The target is UPF0102 protein CCAX7_44620 from Armatimonadota, and the binder is a 79-residue minibinder. Nothing here has been tested at the bench: the structures, and every effect on binding, are a model's predictions.

Target sequence: MEINRKAVGDAGEADTIAYLESHGYRMVDANVRPFHDMRRGEIDLIGWHGEYLVFIEVKTRRARSASSSLTPAEAVNAPKRRQLLALAEAYLSLHQLDDIPCRFDVVEVIRRRDGSAQITIIPNAFTGDDA
Starting binder: MLERYARLRKMSREELEEYIEDLFREYGVTVSSPGNRAIAYFDPESGVVYLDLKKNNRTTLFRLSPDRIEERVIEFLKQ

Modelled complex:
Amino acid sequence: MEINRKAVGDAGEADTIAYLESHGYRMVDANVRPFHDMRRGEIDLIGWHGEYLVFIEVKTRRARSASSSLTPAEAVNAPKRRQLLALAEAYLSLHQLDDIPCRFDVVEVIRRRDGSAQITIIPNAFTGDDA
Amino acid sequence: MLERYARLRKMSREELEEYIEDLFREYGVTVSSPGNRAIAYFDPESGVVYLDLKKNNRTTLFRLSPDRIEERVIEFLKQ
């Protein structure tokens, strides 16, 4: 299925999408709001990786004091994880996507002062209730 | 297997999670151990189950009909 990329926001997001595609992801959507309610949040990126439909949270940081990659817990707090689970479930329901393995990945983007970025993919970053 | 499918469609959330925990144990995995998780609930409006599974560093979310639960949980555990 071909996916419309018109929902892609800014140039930084486009760079992240290109990075993911060079790493075996097939990107399908960006900035998705399944509830049509701004207060309930959005899914940053959605793509296929192998047989998995992957819901992706993008975390951007500066390189000022970042000497190591984020852990999943540092990348997404528990309320956000629960929100992302609800958003994913709504997306699956809206699109009638049954019997498809899904997961959550985090992409860490560390921006440097020279305009370059380090992008790290953290697959299988969490379930909705990783307490 | 056919009777198992019929029983699954009638299970409460607690019964379903207990059934999945039993499947995990058959494959040597204890759900209560750190790093493992099996969360399931039935959506009565749609008739589907949402499965949120974790085995160590692997996670999988499914939206599926109750008769698919056993196959997908076993498949997940065999990976």

The starting design lays a three-stranded sheet and its third helix against the target. Strand 3 does much of the work. Leu61 sits against the target's Leu85, Cys102 and Phe104 and pairs backbone to backbone with Cys102, while Phe62 covers Ile100 and Pro101. Thr59 hydrogen-bonds to Asn124, and Thr60 to Tyr52. Next to them is an acidic patch: the binder's Arg63 forms a salt bridge with Asp98, and Arg68 and Arg72, both on helix 3, reach Asp99. On strands 1 and 2, Tyr41 and Tyr50 both meet Glu89, while Arg37 and Lys54 pair with Asp130 near the target's C-terminal end. Ile39 and Asp52 fill in around Asp129, Thr127 and Gly128.

It seems that glutamic acid in place of Leu53, when placed in the running best, is strongly unfavorable to predicted binding. The starting design therefore stays. Leu53, on strand 2, only grazes the target's Thr127, and with Glu53 the model can no longer place the complex with confidence. So slight a contact doesn't explain so large a drop. Leucine may matter more to the binder's own packing, where a charge would fit poorly.

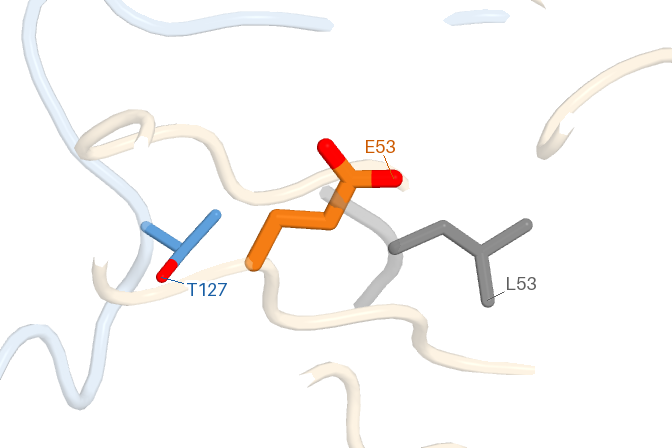
Glutamic acid in place of Leu53, laid onto the earlier design's pose, with the old side chain in gray, the new one in orange and the target's Thr127 in blue. Only one of the repeated predictions is pictured each time, with dashes for its possible hydrogen bonds; the text counts only contacts that most of the models share.

Looking at leucine in place of Lys54 together with asparagine in place of Arg68, the predicted binding verdict is heavily unfavorable, and the running best is unchanged. Lys54, on strand 2, touches Thr127 and forms a salt bridge with Asp130; Arg68, on helix 3, does the same kind of job at Asp99. The variant gets no trustworthy pose. Both mutations remove a positive charge that faces an acidic residue, which probably hurts, but the round can't say which loss matters more.

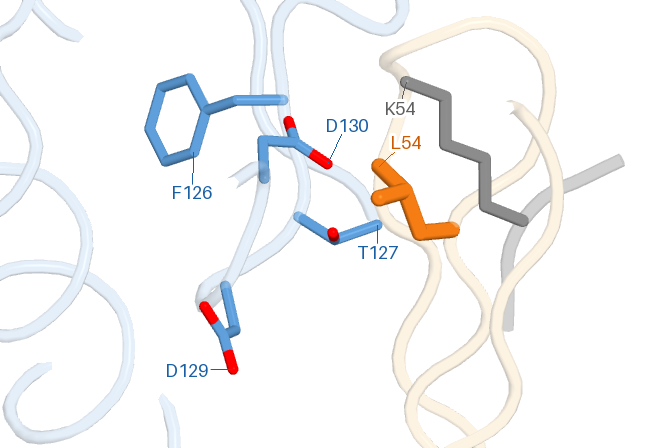
Leucine in place of Lys54, laid onto the earlier design's pose, with the target's Phe126, Thr127, Asp129 and Asp130.

Swap in lysine in place of Tyr50 and the binder ends up a far weaker binder, by the model's reckoning. The running best holds. Tyr50 lies on strand 2 against the target's Glu89, and once it is lysine the predicted docking becomes unreliable. A positive charge near a glutamate looks sensible on paper, so the broad aromatic ring probably offers something here that charge alone doesn't replace.

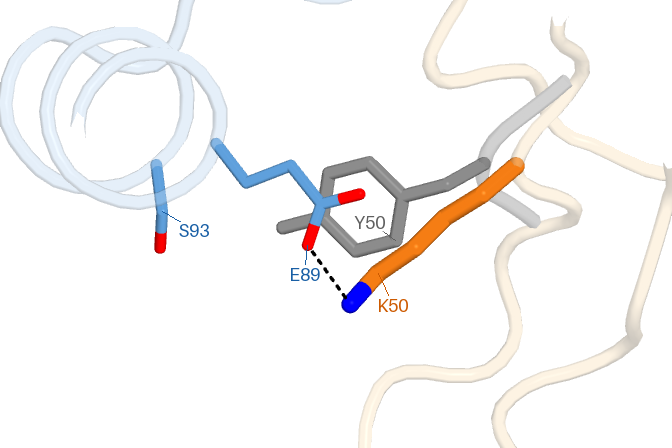
Lysine in place of Tyr50, with the target's Glu89 and Ser93.

The likely effect of tyrosine in place of Phe62 is that predicted binding gets plainly stronger, so this mutation is carried forward. On strand 3, Phe62 covers Ile100 and Pro101. Tyr62 keeps both contacts and adds Asp99, although Arg72 gives up its hydrogen bond to the backbone of Asp99. The likely reason is that tyrosine keeps the aromatic ring for the greasy neighbors and adds a polar hydroxyl suited to the aspartate.

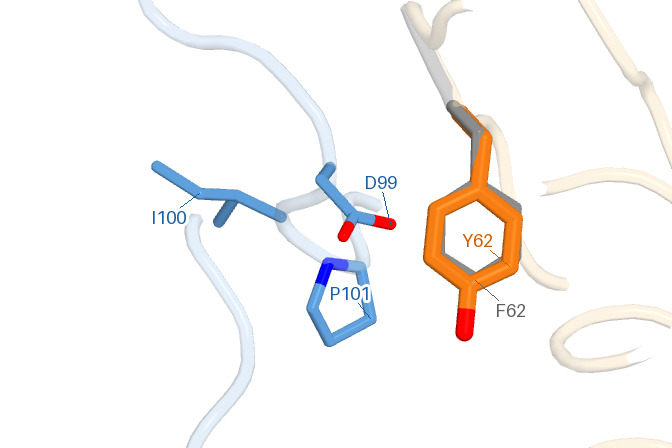
Tyrosine in place of Phe62, with the target's Asp99, Ile100 and Pro101.

Variant threonine in place of Leu61 with glutamic acid in place of Tyr62 is annotated as affinity-lowering in the computation, by a wide margin, and is dropped. Leu61 fills the space by Leu85, Cys102 and Phe104, and its neighbor Tyr62 covers Asp99, Ile100 and Pro101. With both replaced, no dependable pose remains. Threonine is smaller and more polar than leucine, and glutamate brings a negative charge toward Asp99; either could plausibly do the damage.

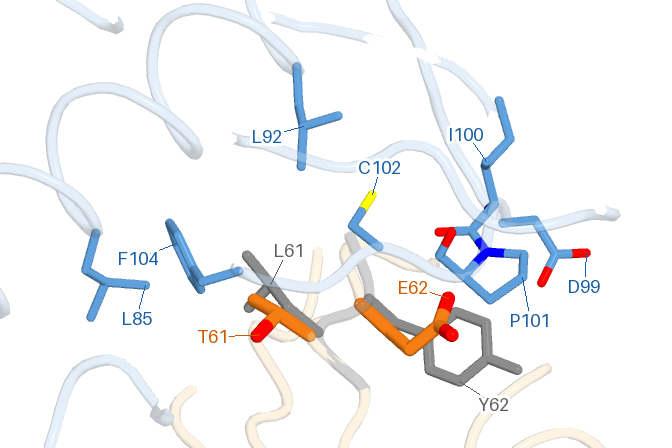
Threonine in place of Leu61 and glutamic acid in place of Tyr62, laid onto the earlier design's pose, with the target's Leu85, Leu92, Asp99, Ile100, Pro101, Cys102 and Phe104.

Given isoleucine in place of Tyr50 and proline in place of Thr59, the variant is expected to fall far short of the running best in binding the target, and it goes no further. Tyr50 rests on Glu89, while Thr59, on strand 3, sits on Thr127 and hydrogen-bonds to Asn124 through both its backbone and its side chain. The double mutant can't be docked with confidence. Proline is a poor fit for most strands and can't keep threonine's hydrogen bonding, though losing the tyrosine ring may contribute too.

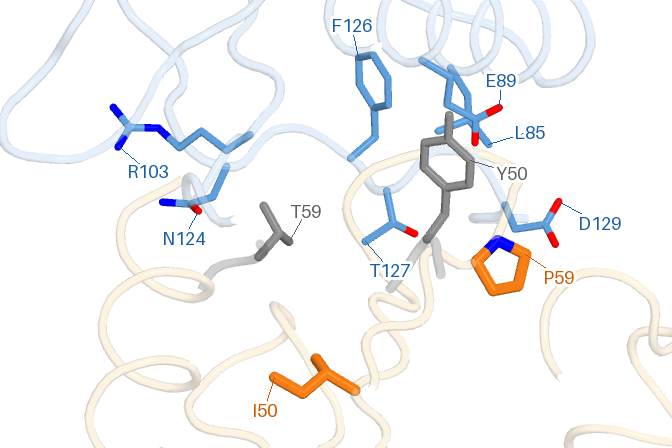
Proline in place of Thr59 and isoleucine in place of Tyr50, laid onto the earlier design's pose, with the target's Leu85, Glu89, Arg103, Asn124, Phe126, Thr127 and Asp129.

It seems that arginine in place of Leu64, when placed in the running best, is strongly unfavorable to predicted binding, so the earlier design stands. Leu64, on strand 3, makes only a glancing contact with Asp99, and Arg64 leaves the model unsure of the whole arrangement. An arginine near an aspartate might be expected to help, so the contacts don't account for this result.

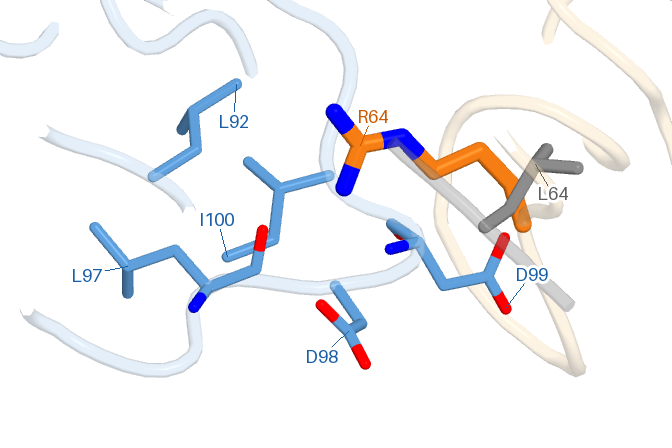
Arginine in place of Leu64, laid onto the earlier design's pose, with the target's Leu92, Leu97, Asp98, Asp99 and Ile100.

Looking at glycine in place of Arg58 and aspartic acid in place of Arg68, the predicted verdict is heavily unfavorable, and neither is kept. Arg58, on strand 3, just brushes Asn124. Arg68 has the fuller role, resting on Asp99 and pairing with its charge. The variant has no reliable pose. Setting an aspartate opposite another aspartate should replace attraction with repulsion, although glycine's share remains unknown.

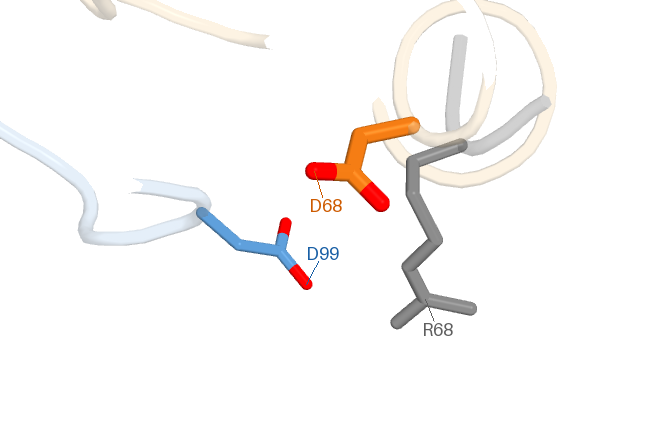
Aspartic acid in place of Arg68, laid onto the earlier design's pose, with the target's Asp99.

Swap in methionine in place of Arg72 and the binder ends up a far weaker binder in the prediction, leaving the running best as it was. Arg72 sits on helix 3 and forms a salt bridge with Asp99. Met72 has similar reach but no charge, and confidence in the docked pose is lost. The missing charge is the likeliest cause.

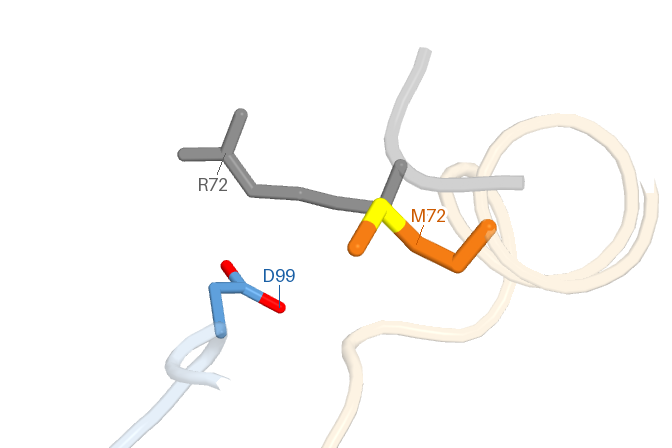
Methionine in place of Arg72, with the target's Asp99.

The likely effect of tyrosine in place of Leu64 is that predicted binding gets much weaker, and the mutation is set aside. Leu64 still does no more than skim Asp99, yet Tyr64 too leaves the model without a pose it trusts. Arginine and tyrosine are both larger and more polar than leucine, so this spot may not have room for such a side chain, but the contacts themselves don't show why.

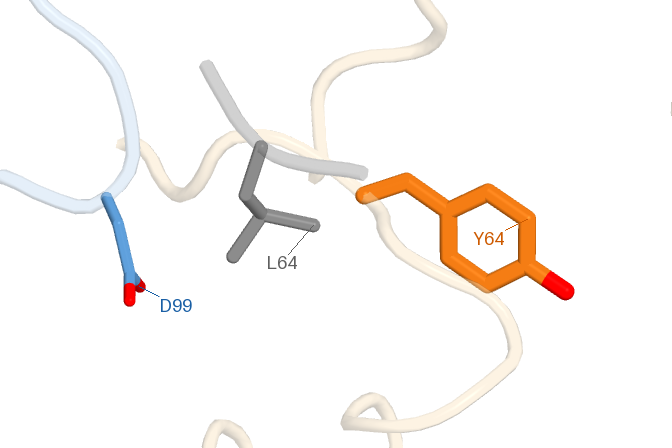
Tyrosine in place of Leu64, laid onto the earlier design's pose, with the target's Asp99.

Variant lysine in place of Arg37 with phenylalanine in place of Tyr62 is annotated as affinity-preserving by the model, and the running best is retained. Arg37, on strand 1, forms a salt bridge with Asp129 in the current pose; Lys37 merely skirts Thr127 and Asp129. Phe62 keeps Ile100 and Pro101 but lets go of Asp99, whose backbone Arg72 now hydrogen-bonds again. That regained bond may offset part of the loss.

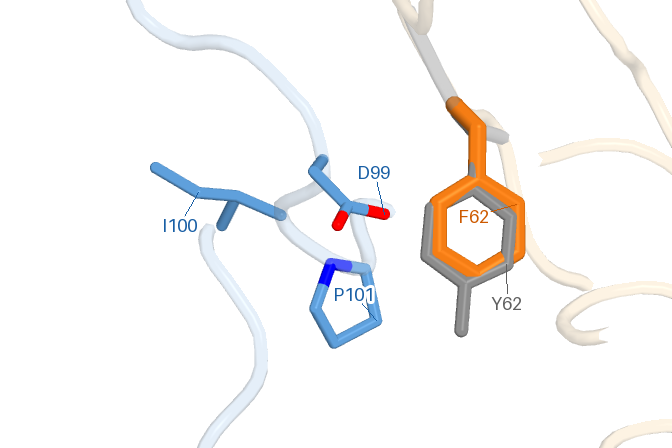
Phenylalanine in place of Tyr62, with the target's Asp99, Ile100 and Pro101.

Given glycine in place of Arg58 and tyrosine in place of Arg68, the variant is expected to fall far short of the running best in binding the target, so both are discarded. Arg58 barely meets Asn124, whereas Arg68 holds its salt bridge with Asp99. No credible pose comes back. Tyrosine can't supply arginine's positive charge, a probable weakness beside an aspartate, but glycine's effect isn't separated from it.

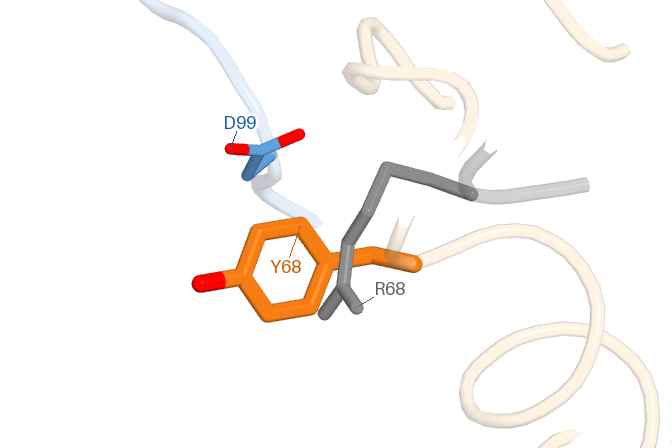
Tyrosine in place of Arg68, with the target's Asp99.

It seems that asparagine in place of Thr59 together with phenylalanine in place of Tyr62, when placed in the running best, is inconsequential for predicted binding, and the running best is kept. Thr59 loses its hydrogen bonds to Asn124 and its hold on Thr127; Asn59 has only light contacts, spread over Cys102, Arg103, Phe104, Asn124 and Phe126. Phe62 again trades Asp99 for Arg72's hydrogen bond to that residue's backbone. Why the losses at position 59 cost so little isn't clear from the contacts.

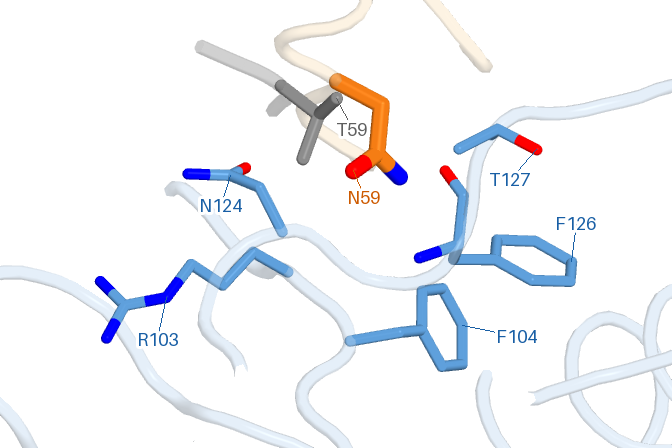
Asparagine in place of Thr59, with the target's Arg103, Phe104, Asn124, Phe126 and Thr127.

Looking at arginine in place of Tyr41 and glutamic acid in place of Arg58, the predicted verdict is plainly favorable, and the pair enters the running best. Tyr41, on strand 1, touches Glu89 and hydrogen-bonds to it; Arg41 forms a salt bridge there instead. Glu58 skims Asn124 much as Arg58 did. Elsewhere, Leu64 now rests on Asp99 and Gln79 hydrogen-bonds to Tyr52. Opposite charges at Glu89 offer a likely reason, but the two mutations came together and the gain can't be assigned to either.

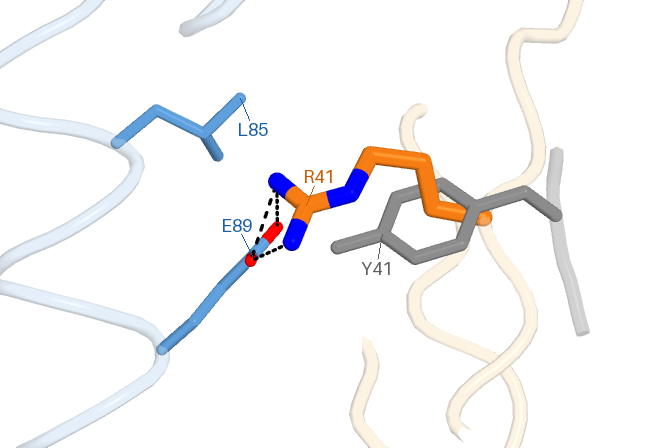
Arginine in place of Tyr41, with the target's Leu85 and Glu89.

Swap in leucine in place of Asp52 and the binder ends up a plainly stronger binder, as computed, and this becomes the new running best. Asp52, on strand 2, has only faint contact with Thr127, Gly128 and Asp129, while Leu52 settles on Leu85. Around it, Pro34 meets Gly128 and Asp129, and Lys54 hydrogen-bonds to the backbone of Gly128. In exchange, Ile39 leaves Asp129, Lys54 leaves Thr127, and Thr59 loses a hydrogen bond to Asn124. Pairing one greasy side chain with another probably suits this spot better than a charge did.

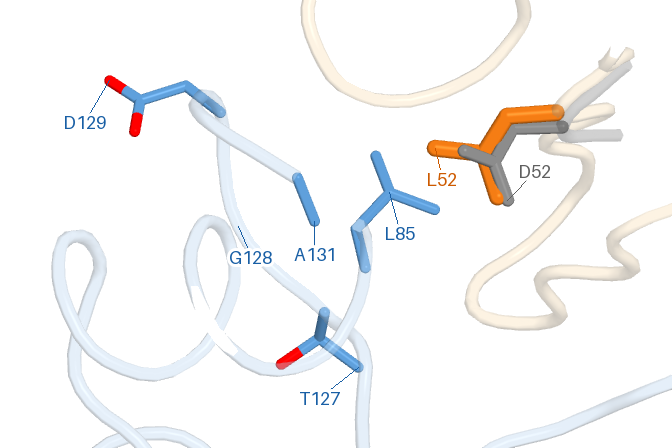
Leucine in place of Asp52, with the target's Leu85, Thr127, Gly128, Asp129 and Ala131.

The likely effect of tyrosine in place of Lys54 and glutamine in place of Leu61 is that predicted binding gets much weaker, and both are rejected. Lys54 hydrogen-bonds to the backbone of Gly128, while Leu61 nestles among Leu85, Leu92 and Phe104. The variant yields no pose worth trusting. Polar glutamine is probably a poor guest in that greasy pocket, though the change at Lys54 may share the blame.

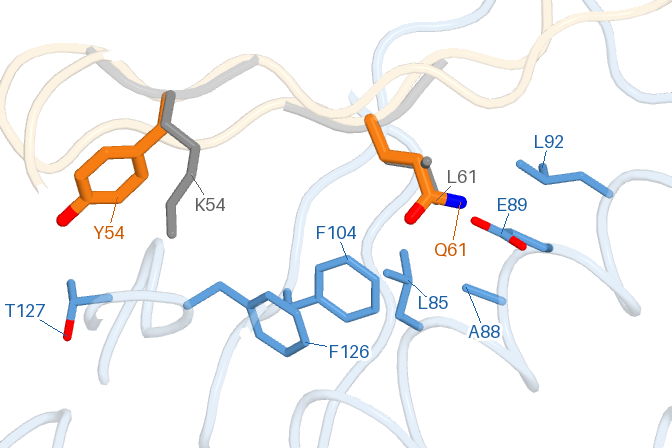
Glutamine in place of Leu61 and tyrosine in place of Lys54, laid onto the earlier design's pose, with the target's Leu85, Ala88, Glu89, Leu92, Phe104, Phe126 and Thr127.

Variant serine in place of Tyr50 with tyrosine in place of Leu61 is annotated as affinity-lowering by the model, plainly though not drastically, and the running best remains. Ser50 scarcely reaches Glu89, where Tyr50 had a firm contact. Tyr61 keeps Leu85, Leu92, Phe104 and the backbone pairing, and adds Cys102. New polar contacts also appear, including a salt bridge from Arg63 to Glu89, yet they don't rescue the variant. Serine's small size is a plausible reason, but the pair was never split.

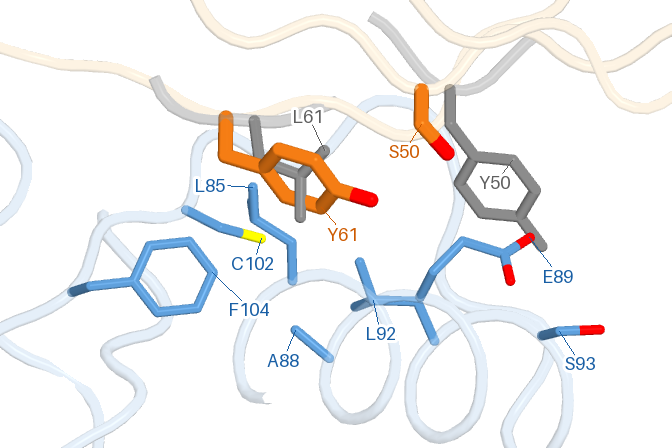
Tyrosine in place of Leu61 and serine in place of Tyr50, with the target's Leu85, Ala88, Glu89, Leu92, Ser93, Cys102 and Phe104.

Given tyrosine in place of Arg68, the variant is expected to fall far short of the running best in binding the target, and the arginine stays. This mutation now stands alone, without a glycine at position 58. The salt bridge with Asp99 can't be kept, and the confident pose goes with it. The loss of positive charge is again the likely culprit.

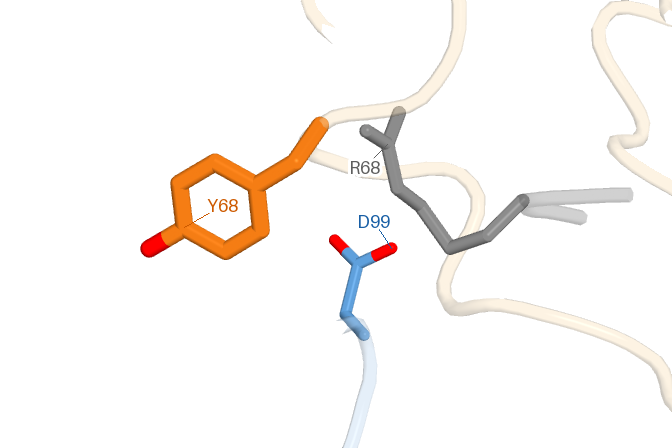
Tyrosine in place of Arg68, laid onto the earlier design's pose, with the target's Asp99.

It seems that glutamine in place of Arg63, when placed in the running best, is strongly unfavorable to predicted binding, and it isn't adopted. Arg63, on strand 3, lies over Leu92 and Ser93, forms a salt bridge with Asp98 and pairs backbone to backbone with Asp99. With Gln63 the model finds no firm pose. Glutamine is polar but uncharged, so it probably can't stand in for arginine beside Asp98.

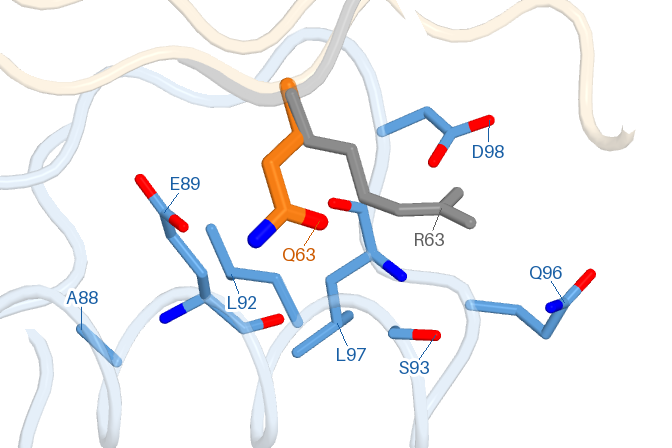
Glutamine in place of Arg63, laid onto the earlier design's pose, with the target's Ala88, Glu89, Leu92, Ser93, Gln96, Leu97 and Asp98.

The overall best is therefore the design with Arg41, Leu52, Glu58 and Tyr62, predicted to bind far better than the starting one.

Final binder: MLERYARLRKMSREELEEYIEDLFREYGVTVSSPGNRAIARFDPESGVVYLLLKKNNETTLYRLSPDRIEERVIEFLKQ

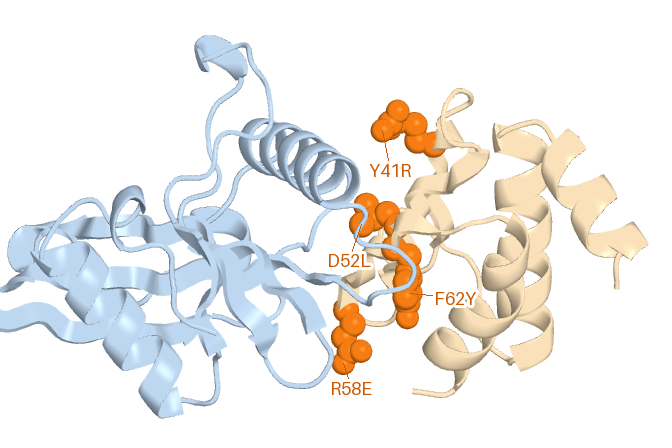
The whole final complex, target in pale blue and binder in pale orange, with the side chains that differ from the start shown as orange spheres.

What this target wants, as far as the predictions go, is a binder that joins a greasy strand to a set of well-placed positive charges. The acidic stretch at Asp98 and Asp99 favors arginine at 63, 68 and 72: single mutations to glutamine, tyrosine and methionine, respectively, each cost a great deal. Near Glu89, arginine at 41 is part of a favorable pair, while position 50 favors tyrosine. Lysine alone fares badly there, and isoleucine and serine do so in company.

The greasy surface around Leu85, Leu92 and Phe104 favors leucine at 61, with doubt, since its replacements always came with a second mutation. Leucine at 52 is better supported, having been tried alone. Position 62 favors an aromatic: tyrosine beats phenylalanine on its own, but phenylalanine breaks even when paired with other changes. Leucines 53 and 64 are best left alone, even though their contacts don't explain why.

Some positions look more forgiving. Lysine at 37 and asparagine at 59 are tolerated alongside Phe62, but proline at 59 appears in a failed pair. Lys54 is worth keeping, though its replacements were never tested alone, and position 58 remains unresolved. Above all, the predictions advise against removing positive charge beside the aspartates, or putting polar side chains where leucine meets the greasy surface.